# Substitutions in a nanobody designed against ribosome-binding factor A

The target was ribosome-binding factor A, a bacterial protein that assists maturation of the small ribosomal subunit.

Target sequence: MVTERILRVNQLLKKELSSILSREIVFPDNCLVSISRAEATPNLQQARIYITVFPADKKQEVIASLQRRVYNIQQQLNKRLKMRPVPRIEIRADEGELKAQRIREILDSL

Starting nanobody (VHH) sequence: QVQLQESGGGLVQAGGSLRLTCALSERTFSINAVGWFRQPPGKEREFVASLSWNSGTPHYTDSVKGRFTISRDNAENTLYLQMNSLKTEDTAVYYCAASNYFAYSNAKLYQYWGQGTQVTVSS

Structure prediction before any mutation:
């Protein structure tokens, strides 16, 4: 069961990490990248951060780039959050789906 | 679905100022980037300024740095473009745009667009 505290932490993590990534990371301009969700553990020691990337053949490149920077991203997160502990983040690809036709239309326009 | 509506365009003398406003629908959840683009007469649409939705970090094309300021009102879901020291070269239709994804100067990464507002700068 996910408590209201965990839901608030997940929302906070998504918001603060979106701010950090938009300031610190330059993503390739030929792919769509966003943070889709954050999932903290109940004890708040860890959190998985799911990243949406399209097209799929760009997914591993973007995820690997974020993973190489995870220490610095974590340090920025630690400075921004007042909560203790600050969850240790783990970057993961979000394997969720958008409608294929809409994704194709966006990517074809790139 | 996100809807955008620009206002504040018009005719102004060179050296003057205008403030453009873009109202975003209250269904703006999951927006990561917003921006202003312009289309001068007979030219392709070009980047003016962008703002990271959550951090407030702005980016500007070189020709408007120091003259234009992009900002947002956190309470009103409103994006602004303050345009000072206007030049005849700033004459264009100005569009606000929003993206669900991280985006900067590439218009193709923005999914939601307003109808545009005309800015005309006379000498």
């Amino acid at each position: 069961m996910v408590t209201e505290r965990i839901l608030r932490v997940n929302q906070l993590l998504k918001k603060e990490l979106s701010s950090i990534l938009s300031r610190e990371i330059v993503f390739p301009d030929n792919c769509l990248v966003s943070i889709s969700r954050a999932e903290a553990t109940p004890n708040l020691q860890q959190a998985r951060i799911y990243i949406t990337v399209f097209p799929a053949d760009k997914k591993q490149e973007v995820i690997a780039s974020l993973q190489r920077r995870v220490y610095n991203i974590q340090q920025q997160l630690n400075k921004r959050l007042k909560m203790r502990p600050v969850p240790r983040i783990e970057i993961r690809a979000d394997e969720g789906e958008l409608k294929a036709q809409r994704i194709r239309e966006i990517l074809d326009s790139l | 679905q996100v809807q955008l509506q620009e206002s504040g365009g018009g005719l102004v003398q060179a050296g003057g100022s205008l403030r453009l406003t873009c109202a975003l629908s209250e269904r703006t959840f999951s927006i990561n980037a917003v921006g202003w683009f312009r289309q001068p007469p007979g030219k392709e649409r070009e980047f003016v300024a962008s703002l990271s939705w959550n951090s407030g970090t702005p980016h500007y094309t070189d020709s408007v740095k120091g003259r234009f300021t992009i900002s947002r009102d956190n309470a009103e879901n409103t994006l602004y473009l303050q345009m000072n020291s206007l030049k005849t070269e700033d004459t264009a239709v100005y569009y606000c745009a929003a993206s669900n994804y991280f985006a900067y100067s590439n218009a193709k990464l923005y999914q939601y667009w307003g109808q545009g507002t005309q800015v005309t700068v006379s000498s």

Numbering is sequential along each chain. The target site comprised a helical face (K15, S18, S19, S22, R23), the following loop (I25 to C31), a strand (L32 to I35) and C-terminal residues including S109 and L110. The nanobody faced it mainly with its CDR2 and CDR3 loops.

All structures and binding effects were computed, not measured. Each step made substitutions in the parent sequence, meaning the best design up to that point.

## Step 1: Y104I

Y104I in CDR3 was a large predicted loss for binding. The tyrosine had hydrogen-bonded to the backbone of target I25, which an isoleucine side chain cannot do. The variant could not be placed reliably on the target, so the cause remained uncertain.

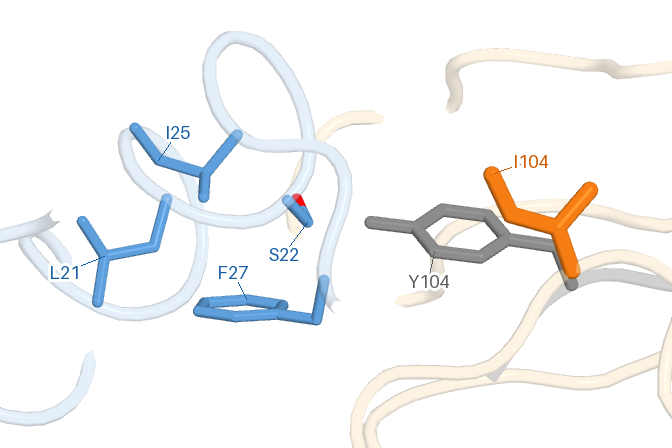
Y104I near target I25 and F27, with the old side chain gray, the new one orange and target residues blue. Throughout, dashed lines are the polar contacts of just the one model drawn; a bond that most other predictions lack is treated as absent in the text.

## Step 2: F102I, K108T, Y112V

With these CDR3 substitutions, the complex was predicted to be far less stable. F102 had lain against target S18, L21, S22, F27, V33 and S34, with a backbone-to-backbone hydrogen bond to V33. K108 had engaged target S109 and L110, while Y112 only grazed target R102. Shrinking the two well-connected residues plausibly hurt, but no dependable complex emerged.

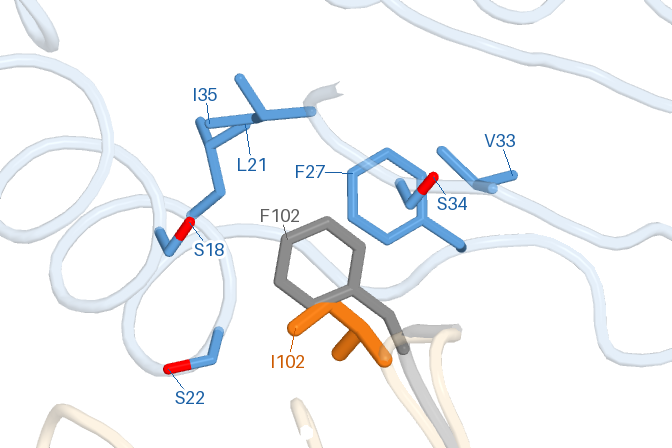
F102I laid onto the earlier design's pose, among target S18, S22, F27 and V33.

## Step 3: S52Y, Y104I

The binder with S52Y and Y104I roughly matched the parent sequence in predicted binding and was not retained. In CDR2, Y52 rested against target S22, which serine had scarcely reached. Position 104 exchanged its bond to target I25 for one from its backbone to target D29, and binder S105 also bonded to D29. Comparison with step 1 suggested that S52Y offset the cost of Y104I.

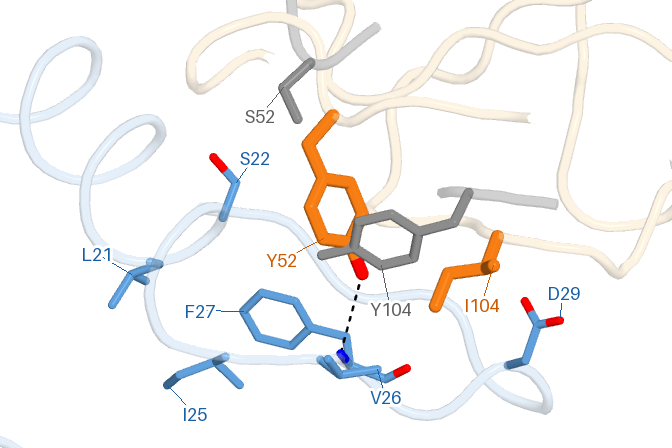
Y104I and S52Y with target S22, I25 and D29.

## Step 4: N32R, K108R

Relative to the parent sequence, N32R and K108R greatly weakened the predicted association. N32 in CDR1 had brushed target S18 and S34, and K108 had bonded to the backbone of target S109. Bulky arginine may have fitted poorly at either position, but the variant's placement was too uncertain to tell.

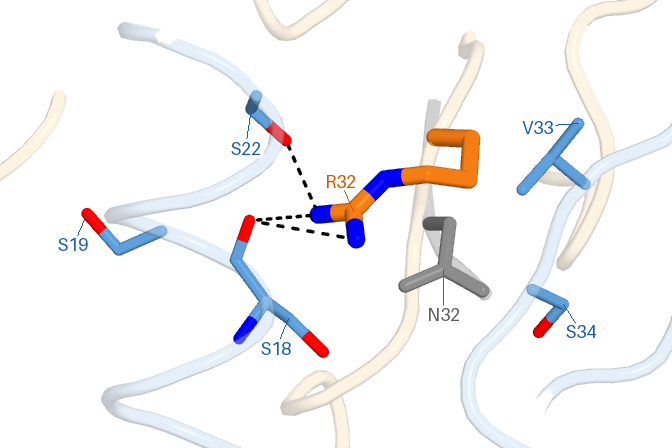
N32R near target S18 and S34.

## Step 5: N54Y

Carrying N54Y in CDR2, the binder was expected to attach more firmly. Asparagine had contacted only target S19, whereas tyrosine spanned K15, S18 and S19, and neighbouring binder S55 gained contact and a hydrogen bond with target R23. The ring probably helped by covering more of the helix, where small serines leave room for it. This variant became the parent sequence.

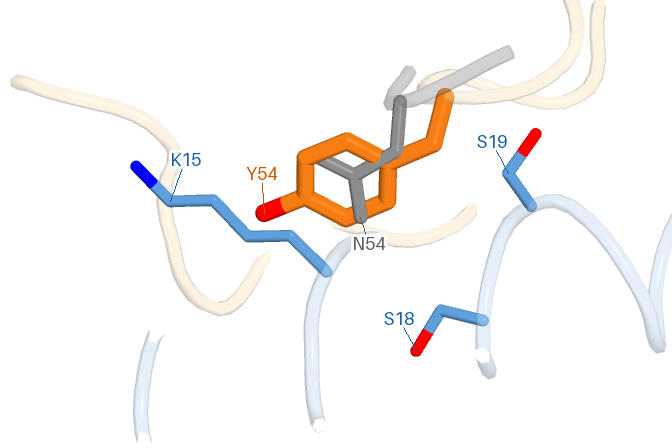
N54Y with target K15, S18 and S19.

## Step 6: S105G

S105G in CDR3 was essentially binding-neutral in the prediction and was not kept. Neither residue made lasting contact with the target. Binder Y104 lost its hydrogen bond to target I25, suggesting that this bond was dispensable here.

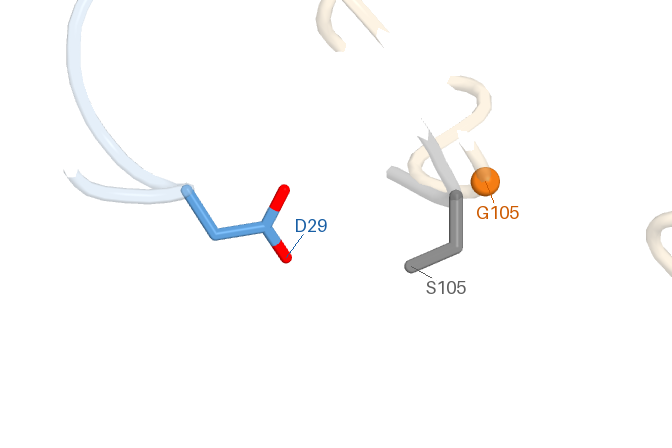
S105G near target D29.

## Step 7: Y101N

With Y101N in CDR3, the modelled complex was much less stable. Tyrosine had covered target L32, V33 and S34, while asparagine reached only the first two. Binder F102 gained contact with target I35, without rescuing the result. A small polar amide was probably a poor cover for this partly hydrophobic strand.

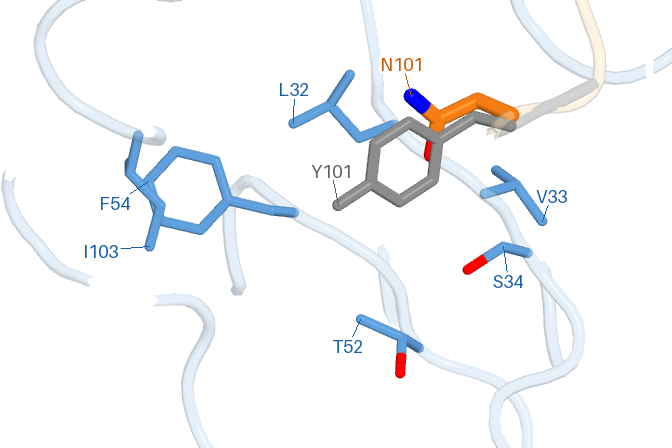
Y101N with target L32, V33 and S34.

## Step 8: S52Y, T57R, P58T

The binder with these CDR2 substitutions was predicted to outbind the parent sequence. Y52 again rested on target S22. Threonine at 57 had only skimmed target R23, but arginine lay against it and hydrogen-bonded to the backbone of target S22 and I25. Its long reach and multiple donors suit exposed carbonyls near a helix end. Position 58 stayed clear of the target, and binder Y104 traded its bond to target I25 for contact with D29. All three substitutions were carried forward, with their individual contributions unresolved.

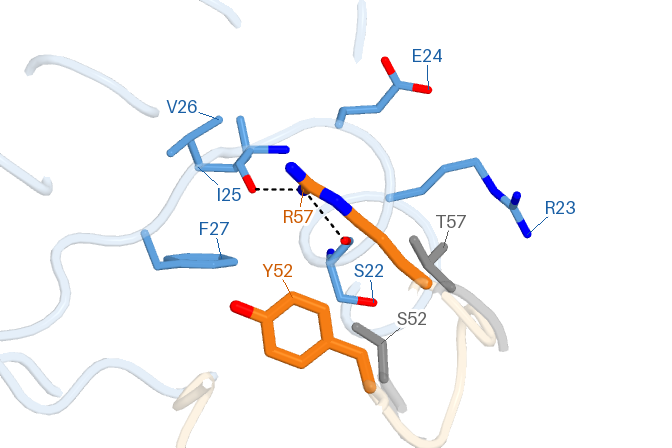
T57R and S52Y with target S22, R23 and I25.

## Step 9: Y101G, A103V

Relative to the parent sequence, this CDR3 pair weakened the predicted association. Glycine left only faint contact with target L32, V33 and S34. V103 brushed target C31 and L32, which alanine had not, but apparently could not replace the ring. Binder L109 also lost contact with target D29 and L32.

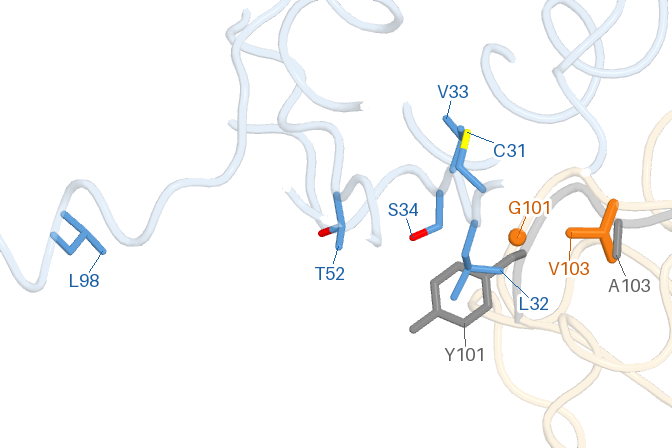
Y101G and A103V with target C31, L32, V33 and S34.

## Step 10: R57N, Y101F

Carrying R57N and Y101F, the binder was expected to attach far less firmly. N57 lost the bonds to the target backbone at S22 and I25, whereas F101 still covered target L32 to S34. The contacts pointed toward loss of the arginine, although a role for the tyrosine hydroxyl could not be excluded.

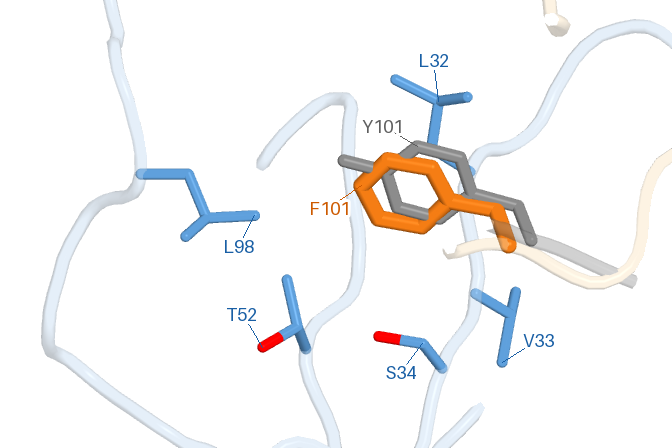
Y101F with target L32, V33 and S34.

## Step 11: Y54N, Y101G, A103V

This combination was a predicted loss for binding. N54 retained contact with target S18 and S19 but no longer reached K15. V103 settled against target L32, while G101 again left the strand largely uncovered. The decline resembled that of step 9, so no separate cost of Y54N was evident.

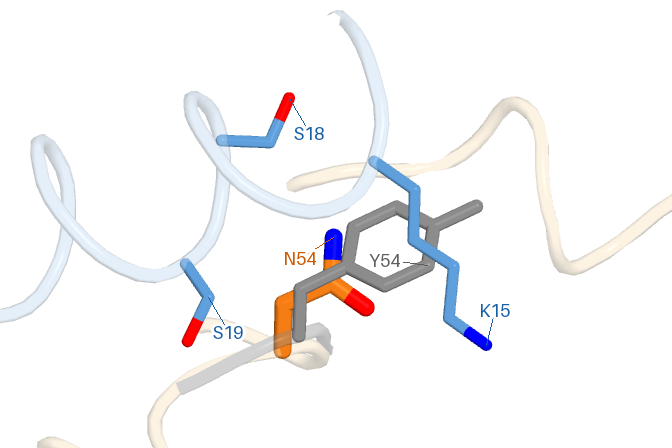
Y54N with target K15, S18 and S19.

## Step 12: N32L, Y101G, A103V

With these substitutions, the complex was computed to be less stable. The new binder leucine made closer contact with target S34 than N32 had, and V103 met target L32. However, G101 hardly engaged the strand and binder F102 lost target S34. The added aliphatic contacts seemed insufficient to replace Y101.

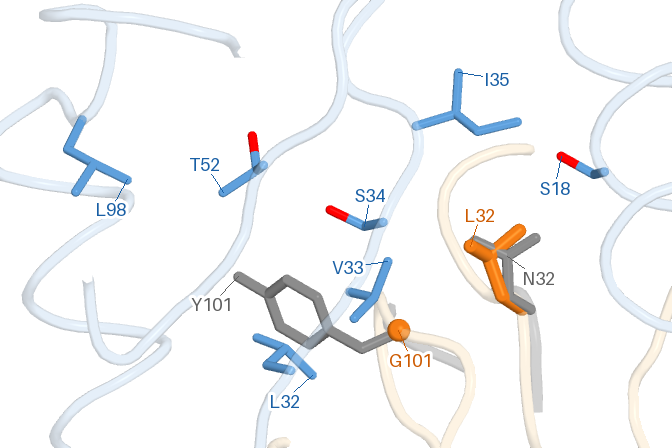
Y101G and N32L with target S18, L32, V33 and S34.

## Step 13: Y104S, S105R

The binder with Y104S and S105R outperformed the parent sequence in predicted binding. Y104 had rested on target D29 and S105 had hydrogen-bonded to it, yet both replacements only grazed it. Binder N106 lost a bond from its backbone to D29, and K108 gained contact with target L110. Attraction between R105 and acidic D29 was possible, but the contacts did not explain the gain. Both substitutions entered the parent sequence.

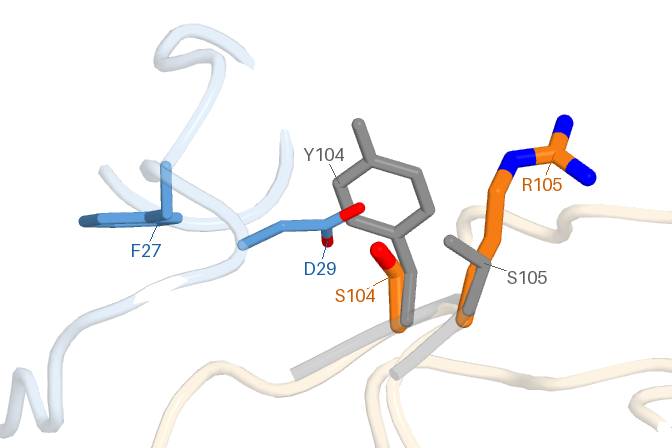
Y104S and S105R near target F27 and D29.

## Step 14: R57Y, F102I

Relative to the parent sequence, R57Y and F102I sharply weakened the predicted association, leaving no credible binding geometry. The pair removed both the arginine that bonded to the target backbone and the ring that bridged the target's helix and strand. Either loss could have been responsible.

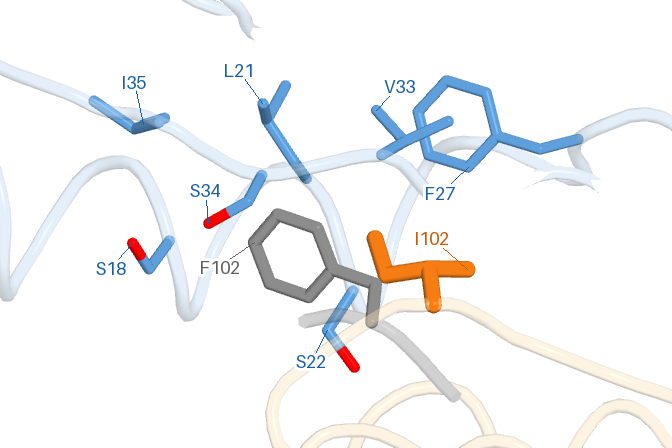
F102I among target S18, S22, F27 and V33.

## Step 15: N100L, Y101W, L109D

Carrying these CDR3 substitutions, the binder was expected to attach much less firmly, and its position was unresolved. N100 had been marginal, near target S34, but L109 had contacted target D29, C31, L32 and L110. Aspartate would bring negative charge to that acidic and hydrophobic patch, and tryptophan might crowd the strand. Neither explanation was tested alone.

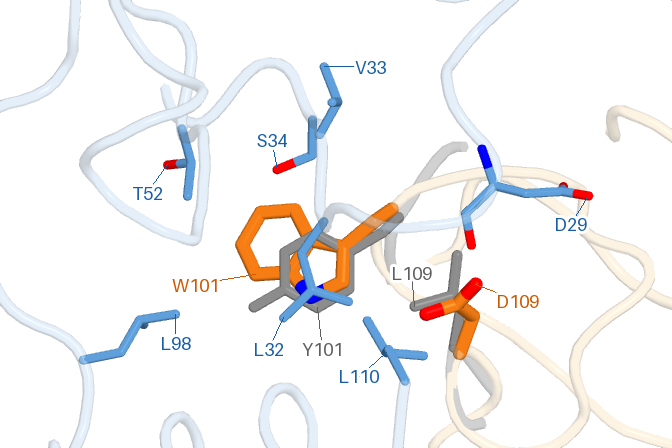
Y101W and L109D laid onto the earlier design's pose, with target D29, L32, S34 and L110.

## Step 16: G56L

G56L in CDR2 was about neutral for predicted binding and was not adopted. Neither glycine nor leucine consistently reached the target, so the added hydrophobic surface apparently went unused.

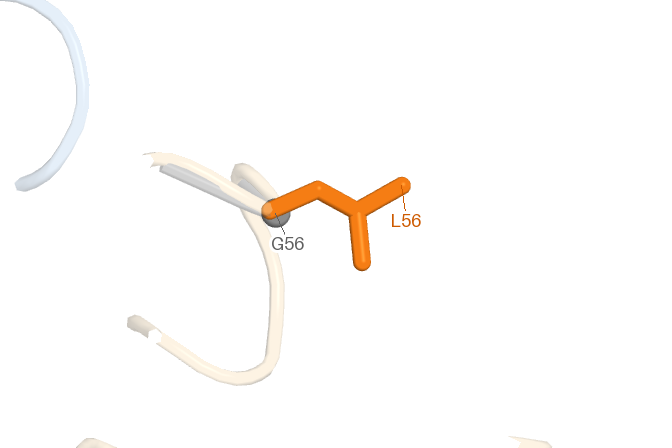
G56L, with no target residue close enough to be drawn.

## Step 17: R57N, Y101F, S104I

With these substitutions, the predicted complex was far less stable. As in step 10, N57 lost the bonds to target S22 and I25 while F101 kept the strand contacts. I104, like serine, only skimmed target D29. Binder Y54 also lost its bond to target S19 and S55 its packing against target S22, suggesting a looser CDR2.

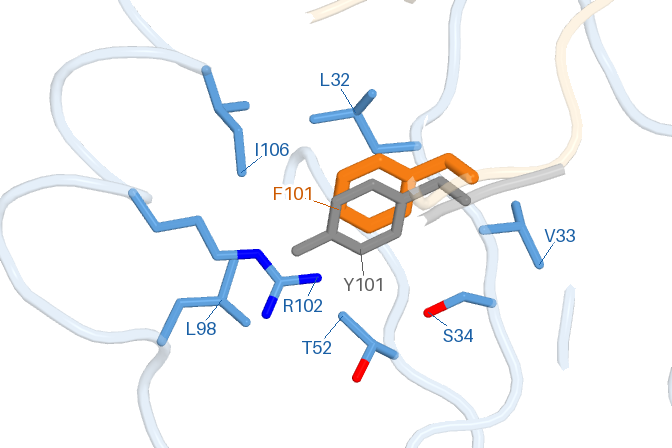
Y101F with target L32, V33, S34 and T52.

## Step 18: G56D, Y101R

The binder with G56D and Y101R fell far below the parent sequence in predicted binding and could not be positioned with confidence. G56 had made no sustained contact, whereas Y101 had covered target L32 to S34. A flexible, charged arginine probably suited that surface poorly, although the aspartate may also have contributed.

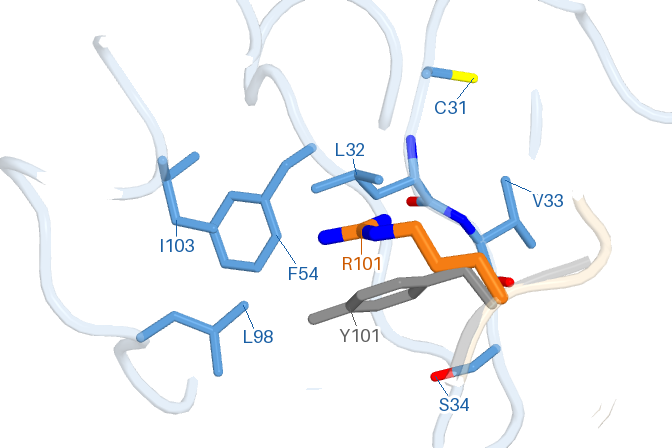
Y101R laid onto the earlier design's pose, with target L32, V33 and S34.

## Final design and target preferences

The best design came from step 13 and carried S52Y, N54Y, T57R, P58T, Y104S and S105R. Its predicted binding far exceeded that of the starting nanobody, and its interface was modelled with confidence.

Final sequence: QVQLQESGGGLVQAGGSLRLTCALSERTFSINAVGWFRQPPGKEREFVASLYWYSGRTHYTDSVKGRFTISRDNAENTLYLQMNSLKTEDTAVYYCAASNYFASRNAKLYQYWGQGTQVTVSS

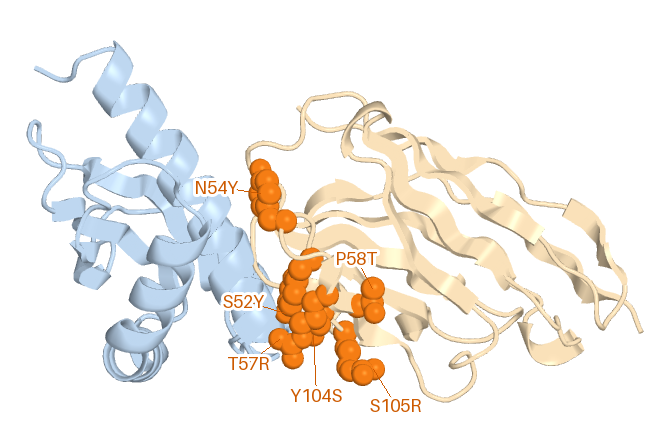
The final complex, with the target pale blue, the binder pale orange and side chains that differ from the start as orange spheres.

Along the target helix, the predictions favored broad CDR2 coverage: tyrosine at binder position 54 over target K15, S18 and S19, and tyrosine at 52 against target S22. Binder S55 and the long R57 side chain supplied hydrogen bonds around the helix end.

At the target strand, they favored Y101 and F102 in CDR3, with F102 also reaching the helix and target F27. Binder N106 bonded to the backbone of target D29, K108 held the target's C-terminus, and hydrophobic L109 lay between its loop and L110. The S104 and R105 pair was preferred despite making little contact, and bulk at 56 added nothing.

The predictions argued against a small polar residue at 101 and against relying on nearby aliphatic residues to replace its ring. Every variant that replaced R57, Y101, F102, K108 or L109 fared worse, making these the residues to preserve, although only Y101 was tested in isolation.